# Nanobody edits against a bacterial HTH hxlR-type domain-containing protein

The nanobody covered a largely helical surface of a bacterial HTH hxlR-type domain-containing protein, where hydrophobic side chains lay among arginines and glutamates. All structures and binding effects described here were computed rather than measured.

Target sequence: MPKKKASPKWRSGCPLNASVEILGDRWSLLIIRDMMLRGFRTYKEFLESYEKIATNILADRLRKLIAHGIITTERDPSDGRKLIYSLTPKGIDLAPVLTEMVLWAAGHEHTDNQALVRQIQKDKEQFLAAVRQRLTETRQTIGNKFRGTTRTSPDVRRVGPALP

Starting nanobody (VHH): EVQLVESGGGLVQPGGSLRLSCAASGSTFSLYNMAWYRQAPGKGRELVAGITRDFWTEYADSVKGRFTISRDNAKNTLYLQMNSLRPEDTAVYYCAFGPTVGRGGGSYDYWGQGTLVTVSS

Modelled complex:
Amino acid sequence: MPKKKASPKWRSGCPLNASVEILGDRWSLLIIRDMMLRGFRTYKEFLESYEKIATNILADRLRKLIAHGIITTERDPSDGRKLIYSLTPKGIDLAPVLTEMVLWAAGHEHTDNQALVRQIQKDKEQFLAAVRQRLTETRQTIGNKFRGTTRTSPDVRRVGPALP
Amino acid sequence: EVQLVESGGGLVQPGGSLRLSCAASGSTFSLYNMAWYRQAPGKGRELVAGITRDFWTEYADSVKGRFTISRDNAKNTLYLQMNSLRPEDTAVYYCAFGPTVGRGGGSYDYWGQGTLVTVSS
Repeated sequence: MPKKKASPKWRSGCPLNASVEILGDRWSLLIIRDMMLRGFRTYKEFLESYEKIATNILADRLRKLIAHGIITTERDPSDGRKLIYSLTPKGIDLAPVLTEMVLWAAGHEHTDNQALVRQIQKDKEQFLAAVRQRLTETRQTIGNKFRGTTRTSPDVRRVGPALP
Repeated sequence: EVQLVESGGGLVQPGGSLRLSCAASGSTFSLYNMAWYRQAPGKGRELVAGITRDFWTEYADSVKGRFTISRDNAKNTLYLQMNSLRPEDTAVYYCAFGPTVGRGGGSYDYWGQGTLVTVSS
């Protein structure tokens, strides 16, 4: 064999099959949904999925999403055991895919989250542009936060959780 | 810096309706995930409804179908439409804003002062 870098072996070369092998389980797209639409970034947050993902499945799926370059992880230098997960540009490019799945399911099944569906239907391209921009800014903010580890208390007066 | 002011609370009979508003100061309203929480006397603060900056919504089971959360980014205002009110909905209602990460009561960085809703005949 000539010197070739090994490629992942797909069951077939069809791009849809490649997508299914990466994302075609009950959890991977929901993890991505929670990152995109609910702002989840930590292992403990992912455990709060509406669908109640088990810990062993979550650990496995996060590892696989990292291996496929969809997400990355960084340690929080100020809390050395805390991992922060972010979507890569490859992961952010799944936003149109997720959006079309949402629209398809809402059109054919009884589902919730009509505010999301209406926002997408109003102007899909604007919705996608806004999502991509926010996800890109989030990656940049997370990188900046953990590069220097400096923390500043907010200057805003707050009503604490216990205040009536 | 964000300051939040709730309004729209009051006394209402069972079966009635109220619309709560949460006006926010600042130019970053569209960047926040938002929620309504409530706290009845002697009880802990509980999530009522949430809406992300991408318009994903969630509701506590006890209010699903009766309450509707919405946001108007142009007016910097978060709303809660409360229909078919019950005595157990009596509580102080708080709006809460959080950054792109975090959720639940401990995950939100900014809270309003609260508005009282009383449902009583």

Numbering is sequential along each chain, not by an antibody scheme. Initially, CDR2 made most of the contacts, reaching target L37, R38, N113, L116 and R134, while CDR3 R103 paired with target E48. Each mutant was compared with the parent, the best design up to that point. Edits always refer to the binder.

## D54F and F55Y

The CDR2 edits D54F and F55Y were predicted to weaken binding. D54 had formed a salt bridge with target R134, and F55 had rested against target Q119. The mutant could not be placed reliably, leaving the cause unresolved.

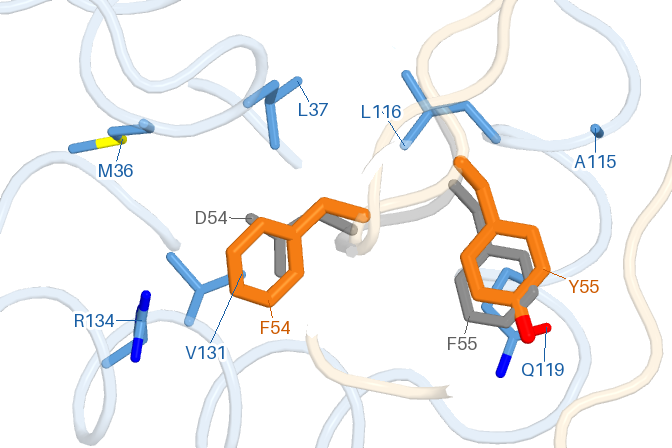
D54F and F55Y near target L37, Q119 and R134, with old side chains gray, new ones orange and target residues blue. These views use one predicted model apiece and draw its polar contacts as dashes; some don't hold up in repeat predictions, and the text doesn't count them.

## T52H and R53G

With T52H and R53G in CDR2, the modelled interface deteriorated. T52 had hydrogen-bonded to the backbone of target L37, and R53 had lain against target R134. No reliable pose emerged, but histidine may have been too bulky and glycine too flexible.

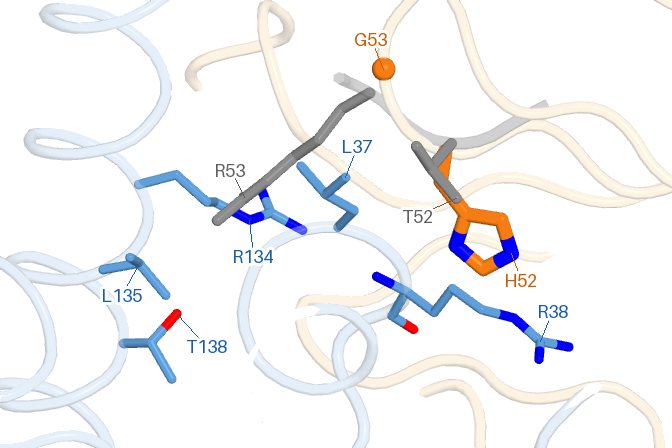
T52H and R53G near target L37, R38 and R134.

## R53Q and Y110D

R53Q in CDR2 with Y110D in CDR3 ranked worse. Glutamine removed a positive charge close to target R134, which might have seemed helpful, and Y110 had only grazed target V156. The mutant's placement was uncertain, and the contacts offered no explanation.

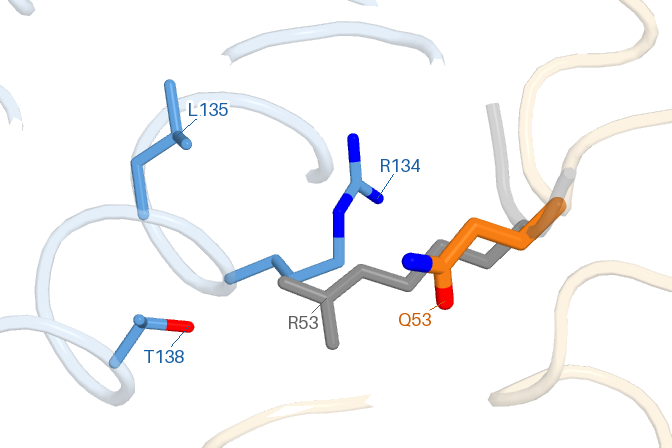
R53Q near target R134, L135 and T138.

## S30D and T100A

S30D in CDR1 and T100A in CDR3 left predicted binding essentially unchanged. In a shifted pose, D30 gained a salt bridge with target R134, while A100 lost threonine's faint contact with target G39. The new charge pair brought no net benefit, and the parent was retained.

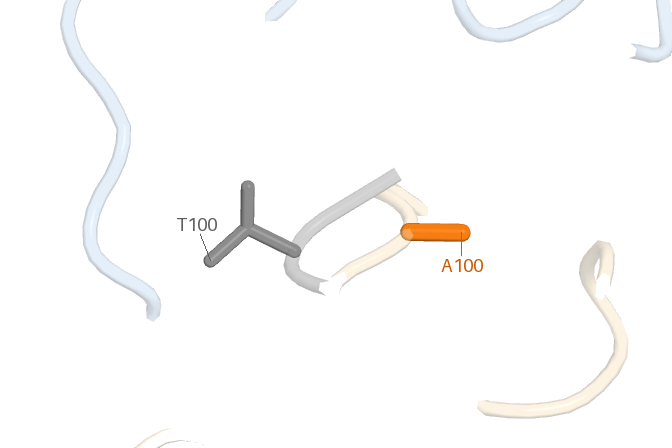
T100A, with the old binder laid onto the new pose and no target residue close enough to draw.

## D54F and T100S

D54F in CDR2 and T100S in CDR3 were predicted to stabilize the complex, and this mutant became the parent. F54 gave up the salt bridge to target R134 but packed against its side chain, kept target L37 and V131, and added F127 and A130. This hydrophobic patch plausibly suited a ring better than a carboxylate. S100 only brushed target R134, although the pose shifted and neither edit was tested alone. The earlier loss with D54F may therefore have reflected its partner, F55Y.

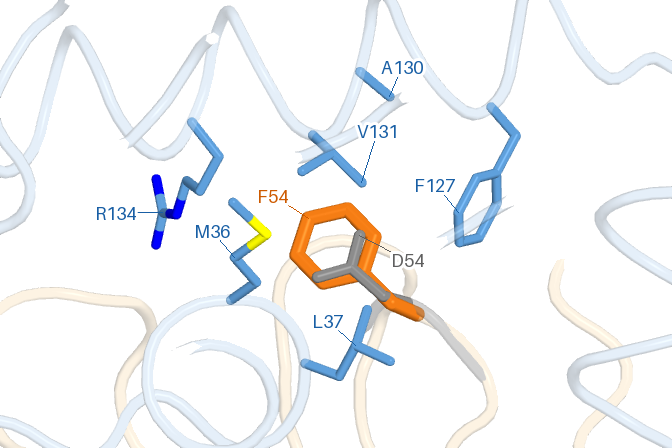
D54F among target L37, F127, A130, V131 and R134.

## L31F and S100N

L31F in CDR1 with S100N in CDR3 ranked about level with the parent and was not kept. F31 lost leucine's marginal contact with target R134, while N100 remained as peripheral as serine. The pose shifted, and binder T52 ceased to pack against target R38.

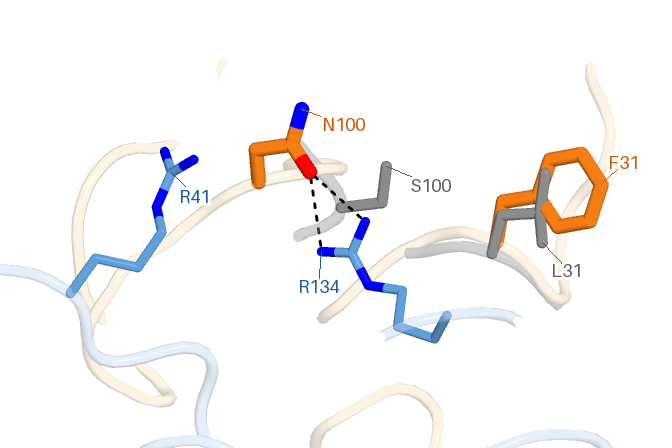
L31F and S100N near target R41 and R134.

## Y32S and F55M

Predicted binding was reduced by Y32S in CDR1 and F55M in CDR2. Position 32 had no persistent target contact before or after. M55 preserved both the packing on target A115 and Q119 and the backbone hydrogen bond to target L116, so the contacts did not explain the loss.

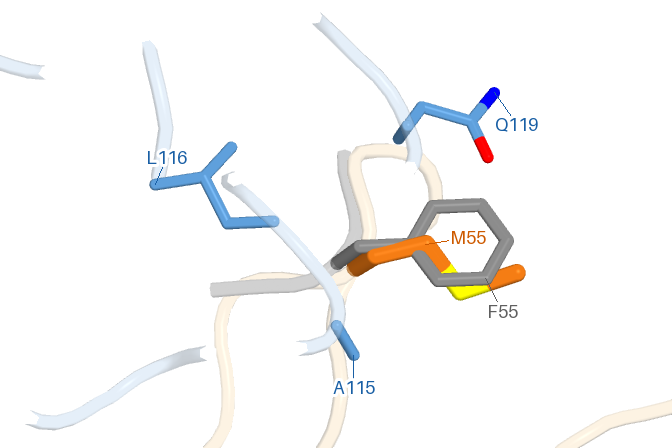
F55M beside target A115, L116 and Q119.

## N33Y and T52I

N33Y in CDR1 and T52I in CDR2 were predicted to destabilize the complex severely. N33 had skimmed target R38, and T52 had packed against target L37 and R38. No dependable pose was found. Both replacements added bulk, and isoleucine lacked the hydroxyl that probably bonded to the L37 backbone.

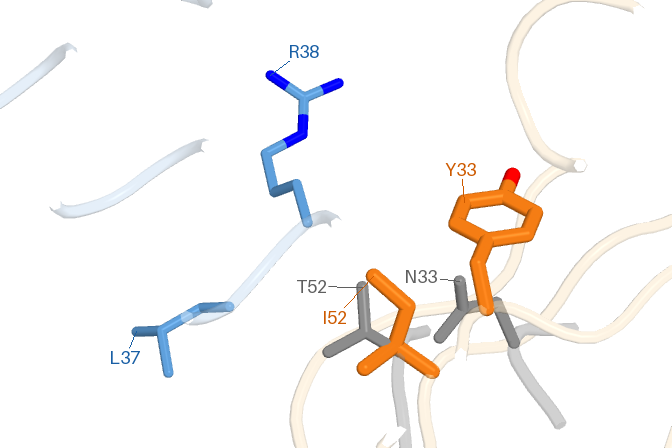
N33Y and T52I near target L37 and R38.

## Y32P and T52I

Y32P in CDR1 with T52I in CDR2 ranked far worse, again without a reliable pose. The recurrence pointed toward the loss of the T52 hydroxyl. However, proline could also have distorted CDR1, even though Y32 made no lasting target contact.

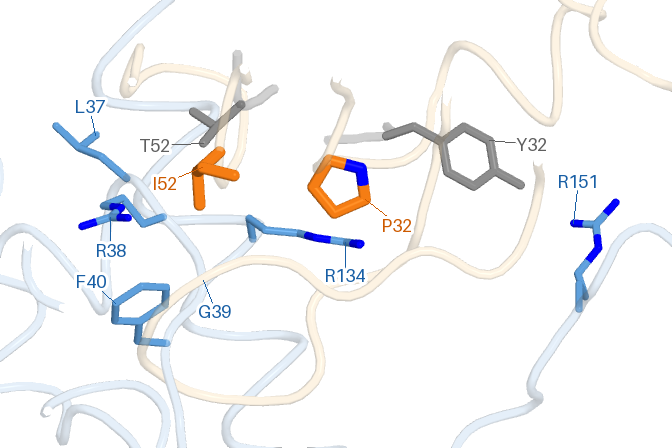
Y32P and T52I near target L37, R38 and R134, with the mutant laid onto the parent's pose.

## Y32D and F55D

After Y32D in CDR1 and F55D in CDR2, the modelled interface deteriorated sharply and the binder's position was uncertain. Aspartate was probably a poor substitute for the ring lying against target A115 and Q119. Removing Y32 may also have cost the binder internal support.

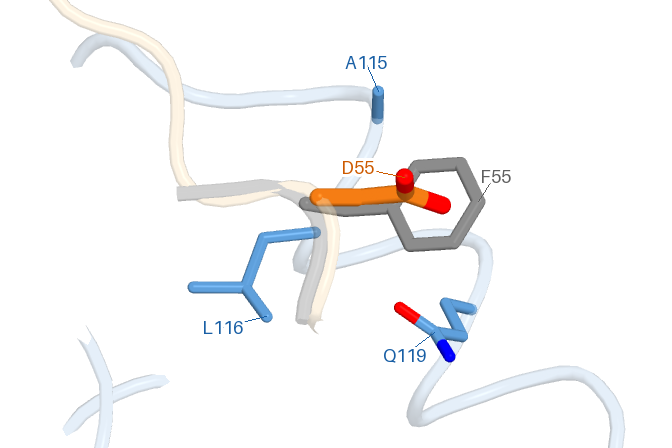
F55D near target A115, L116 and Q119.

## W56Y and V101A

W56Y in CDR2 and V101A in CDR3 were predicted to strengthen binding greatly, and both were carried forward. Y56 retained tryptophan's packing against target R33, L37, R38 and N113. V101 had merely grazed target R134, whereas A101 formed a backbone-to-backbone hydrogen bond with target R38. The smaller side chains may have let the loops settle closer in the shifted pose, but their contributions were not separated.

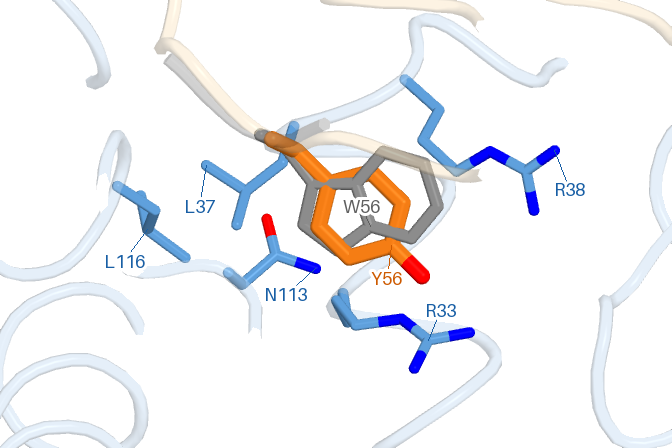
W56Y among target R33, L37, R38 and N113.

## G104S and S107L

The CDR3 edits G104S and S107L reduced predicted binding. As the pose shifted, faint contacts became a hydrogen bond from the S104 backbone to target E48 and packing of L107 against target E45. These gains did not account for the outcome, though losing glycine's flexibility or placing leucine against a carboxylate may have been costly.

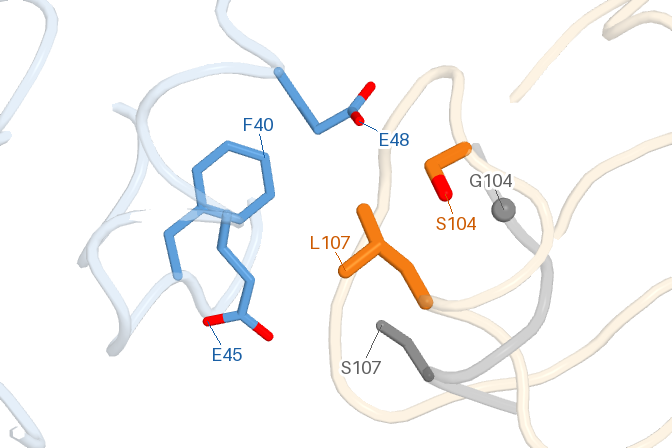
G104S and S107L near target F40, E45 and E48.

## F54G and Y56N

F54G and Y56N in CDR2 ranked far worse and gave no trustworthy pose. Together they removed the ring on the target's L37, F127 and V131 patch and the ring against target R33 and R38. Glycine and asparagine presumably could not cover these surfaces.

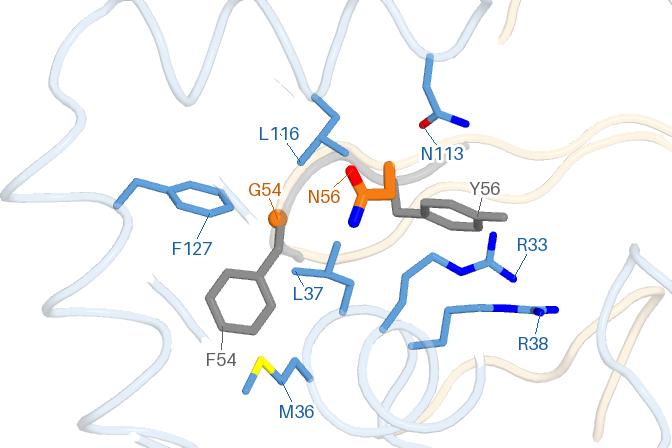
F54G and Y56N near target R33, L37, R38 and F127, with the mutant laid onto the parent's pose.

## S100R and Y110S

With S100R and Y110S in CDR3, predicted binding was about the same, and the parent stayed. S100 had by then hydrogen-bonded to target E45 and the G39 backbone. In a shifted pose, R100 replaced these bonds with a salt bridge to E45, apparently an even trade. S110 lost only a glancing contact with target R157.

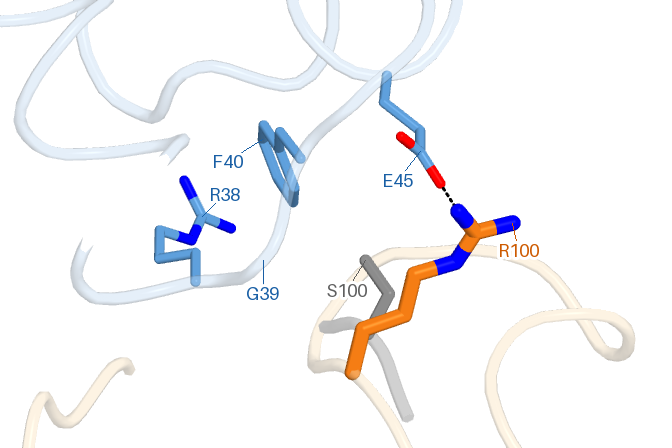
S100R near target G39, F40 and E45.

## R53L and F55D

The CDR2 edits R53L and F55D were predicted to weaken binding markedly. L53 still packed against target R134, now without the like charge. In the shifted pose, however, D55 lost the packing on target A115 and Q119 and the backbone bond to L116, making it the likelier cause.

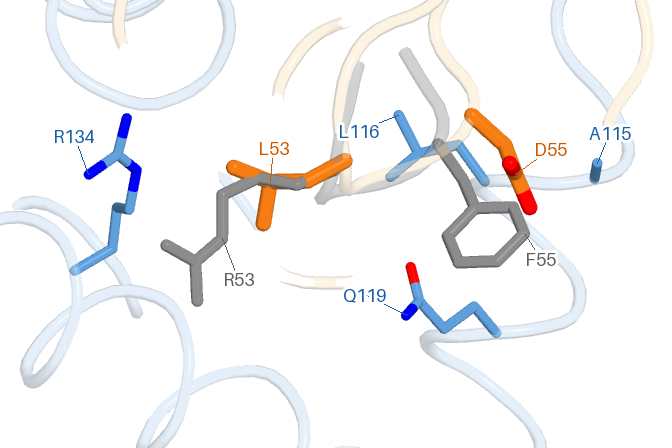
R53L and F55D near target A115, L116, Q119 and R134.

## R53G and A101V

R53G in CDR2 and the reversion A101V in CDR3 were predicted to destabilize the complex. The binder adopted a different pose, in which G53 had left target R134 and only brushed Q119. V101 packed against target R41 instead of bonding to the R38 backbone, consistent with alanine fitting better there.

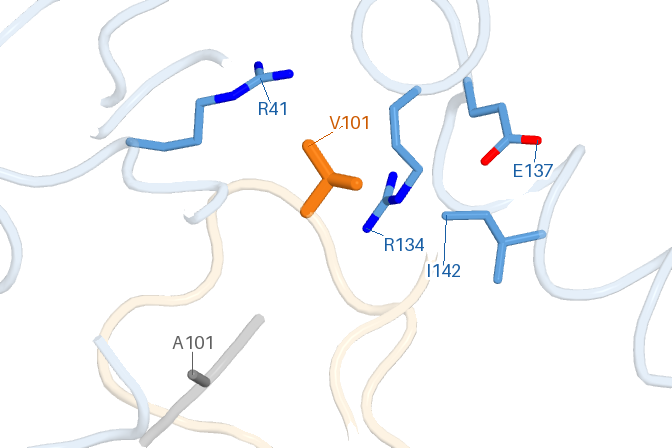
A101V near target R41, R134 and E137, with the old binder laid onto the new pose.

## T52S and P99D

With T52S in CDR2 and P99D in CDR3, the modelled interface improved, and the mutant became the parent. S52 shed threonine's packing but kept the hydrogen bond to the target L37 backbone, suggesting that the hydroxyl mattered more than the methyl. D99 turned proline's slight contact with target R134 into a salt bridge. The pose also shifted, adding contacts from binder A101 to target R38 and from framework K64 to target Y50, so no single interaction could be credited.

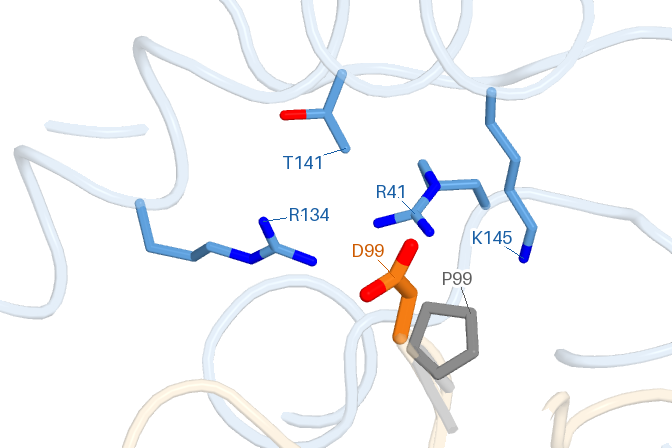
P99D near target R41, R134 and K145.

## N33D and F55Y

N33D in CDR1 with F55Y in CDR2 ranked worse. D33 only skimmed target R38, forming no salt bridge. Y55 kept phenylalanine's contacts, added packing on target L163 and hydrogen-bonded to the target P164 backbone. However, the shifted pose broke hydrogen bonds from binder S100 to target E45 and from A101 to target R38, which may have outweighed those gains.

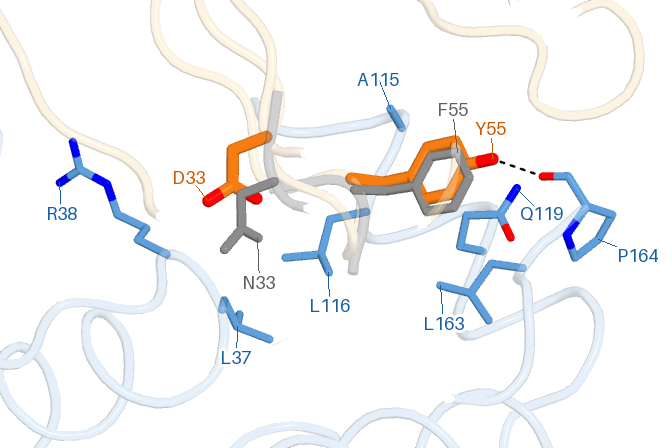
N33D and F55Y near target R38, Q119, L163 and P164.

## The final design and what the target wants

The best design carried T52S, D54F, W56Y, P99D, T100S and V101A. It ranked far better than the starting nanobody, and its interface was predicted with confidence.

Final nanobody: EVQLVESGGGLVQPGGSLRLSCAASGSTFSLYNMAWYRQAPGKGRELVAGISRFFYTEYADSVKGRFTISRDNAKNTLYLQMNSLRPEDTAVYYCAFGDSAGRGGGSYDYWGQGTLVTVSS

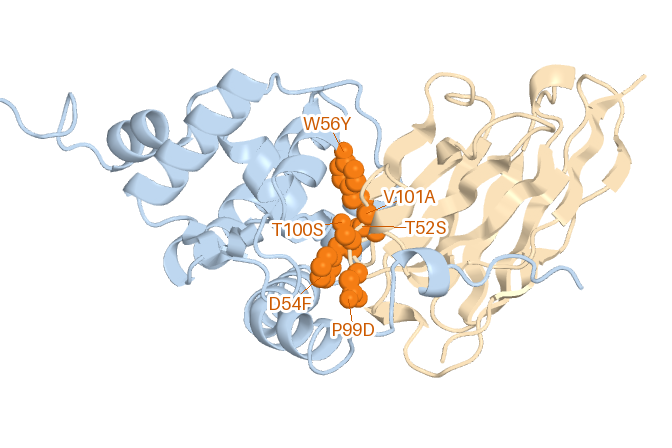
The final complex, with the target pale blue, the binder pale orange and side chains that differ from the start as orange spheres.

Although edits were only tested in pairs, the predictions favored an aromatic core in CDR2: F54 on the target's L37, F127 and V131 patch, F55 against target A115 and Q119, and Y56 against target R33 and R38. They also favored a small hydroxyl side chain at binder position 52 to bond with the target L37 backbone. Binder T57 and E58, never edited, added hydrogen bonds to target N113 and a salt bridge with target R38.

In CDR3, the preferred combination placed aspartate at 99 opposite target R134 and a small residue at 101 against target R38, while position 100 tolerated several side chains.

The predictions argued against bulk at 52, replacing F55 (especially with aspartate), and stripping the rings from 54 and 56. Every mutant that replaced Y32 or R53 also ranked worse, although Y32 made no lasting target contact and R53 sat beside a like charge. Added salt bridges or contacts at the edge of the interface did not reliably improve predicted binding.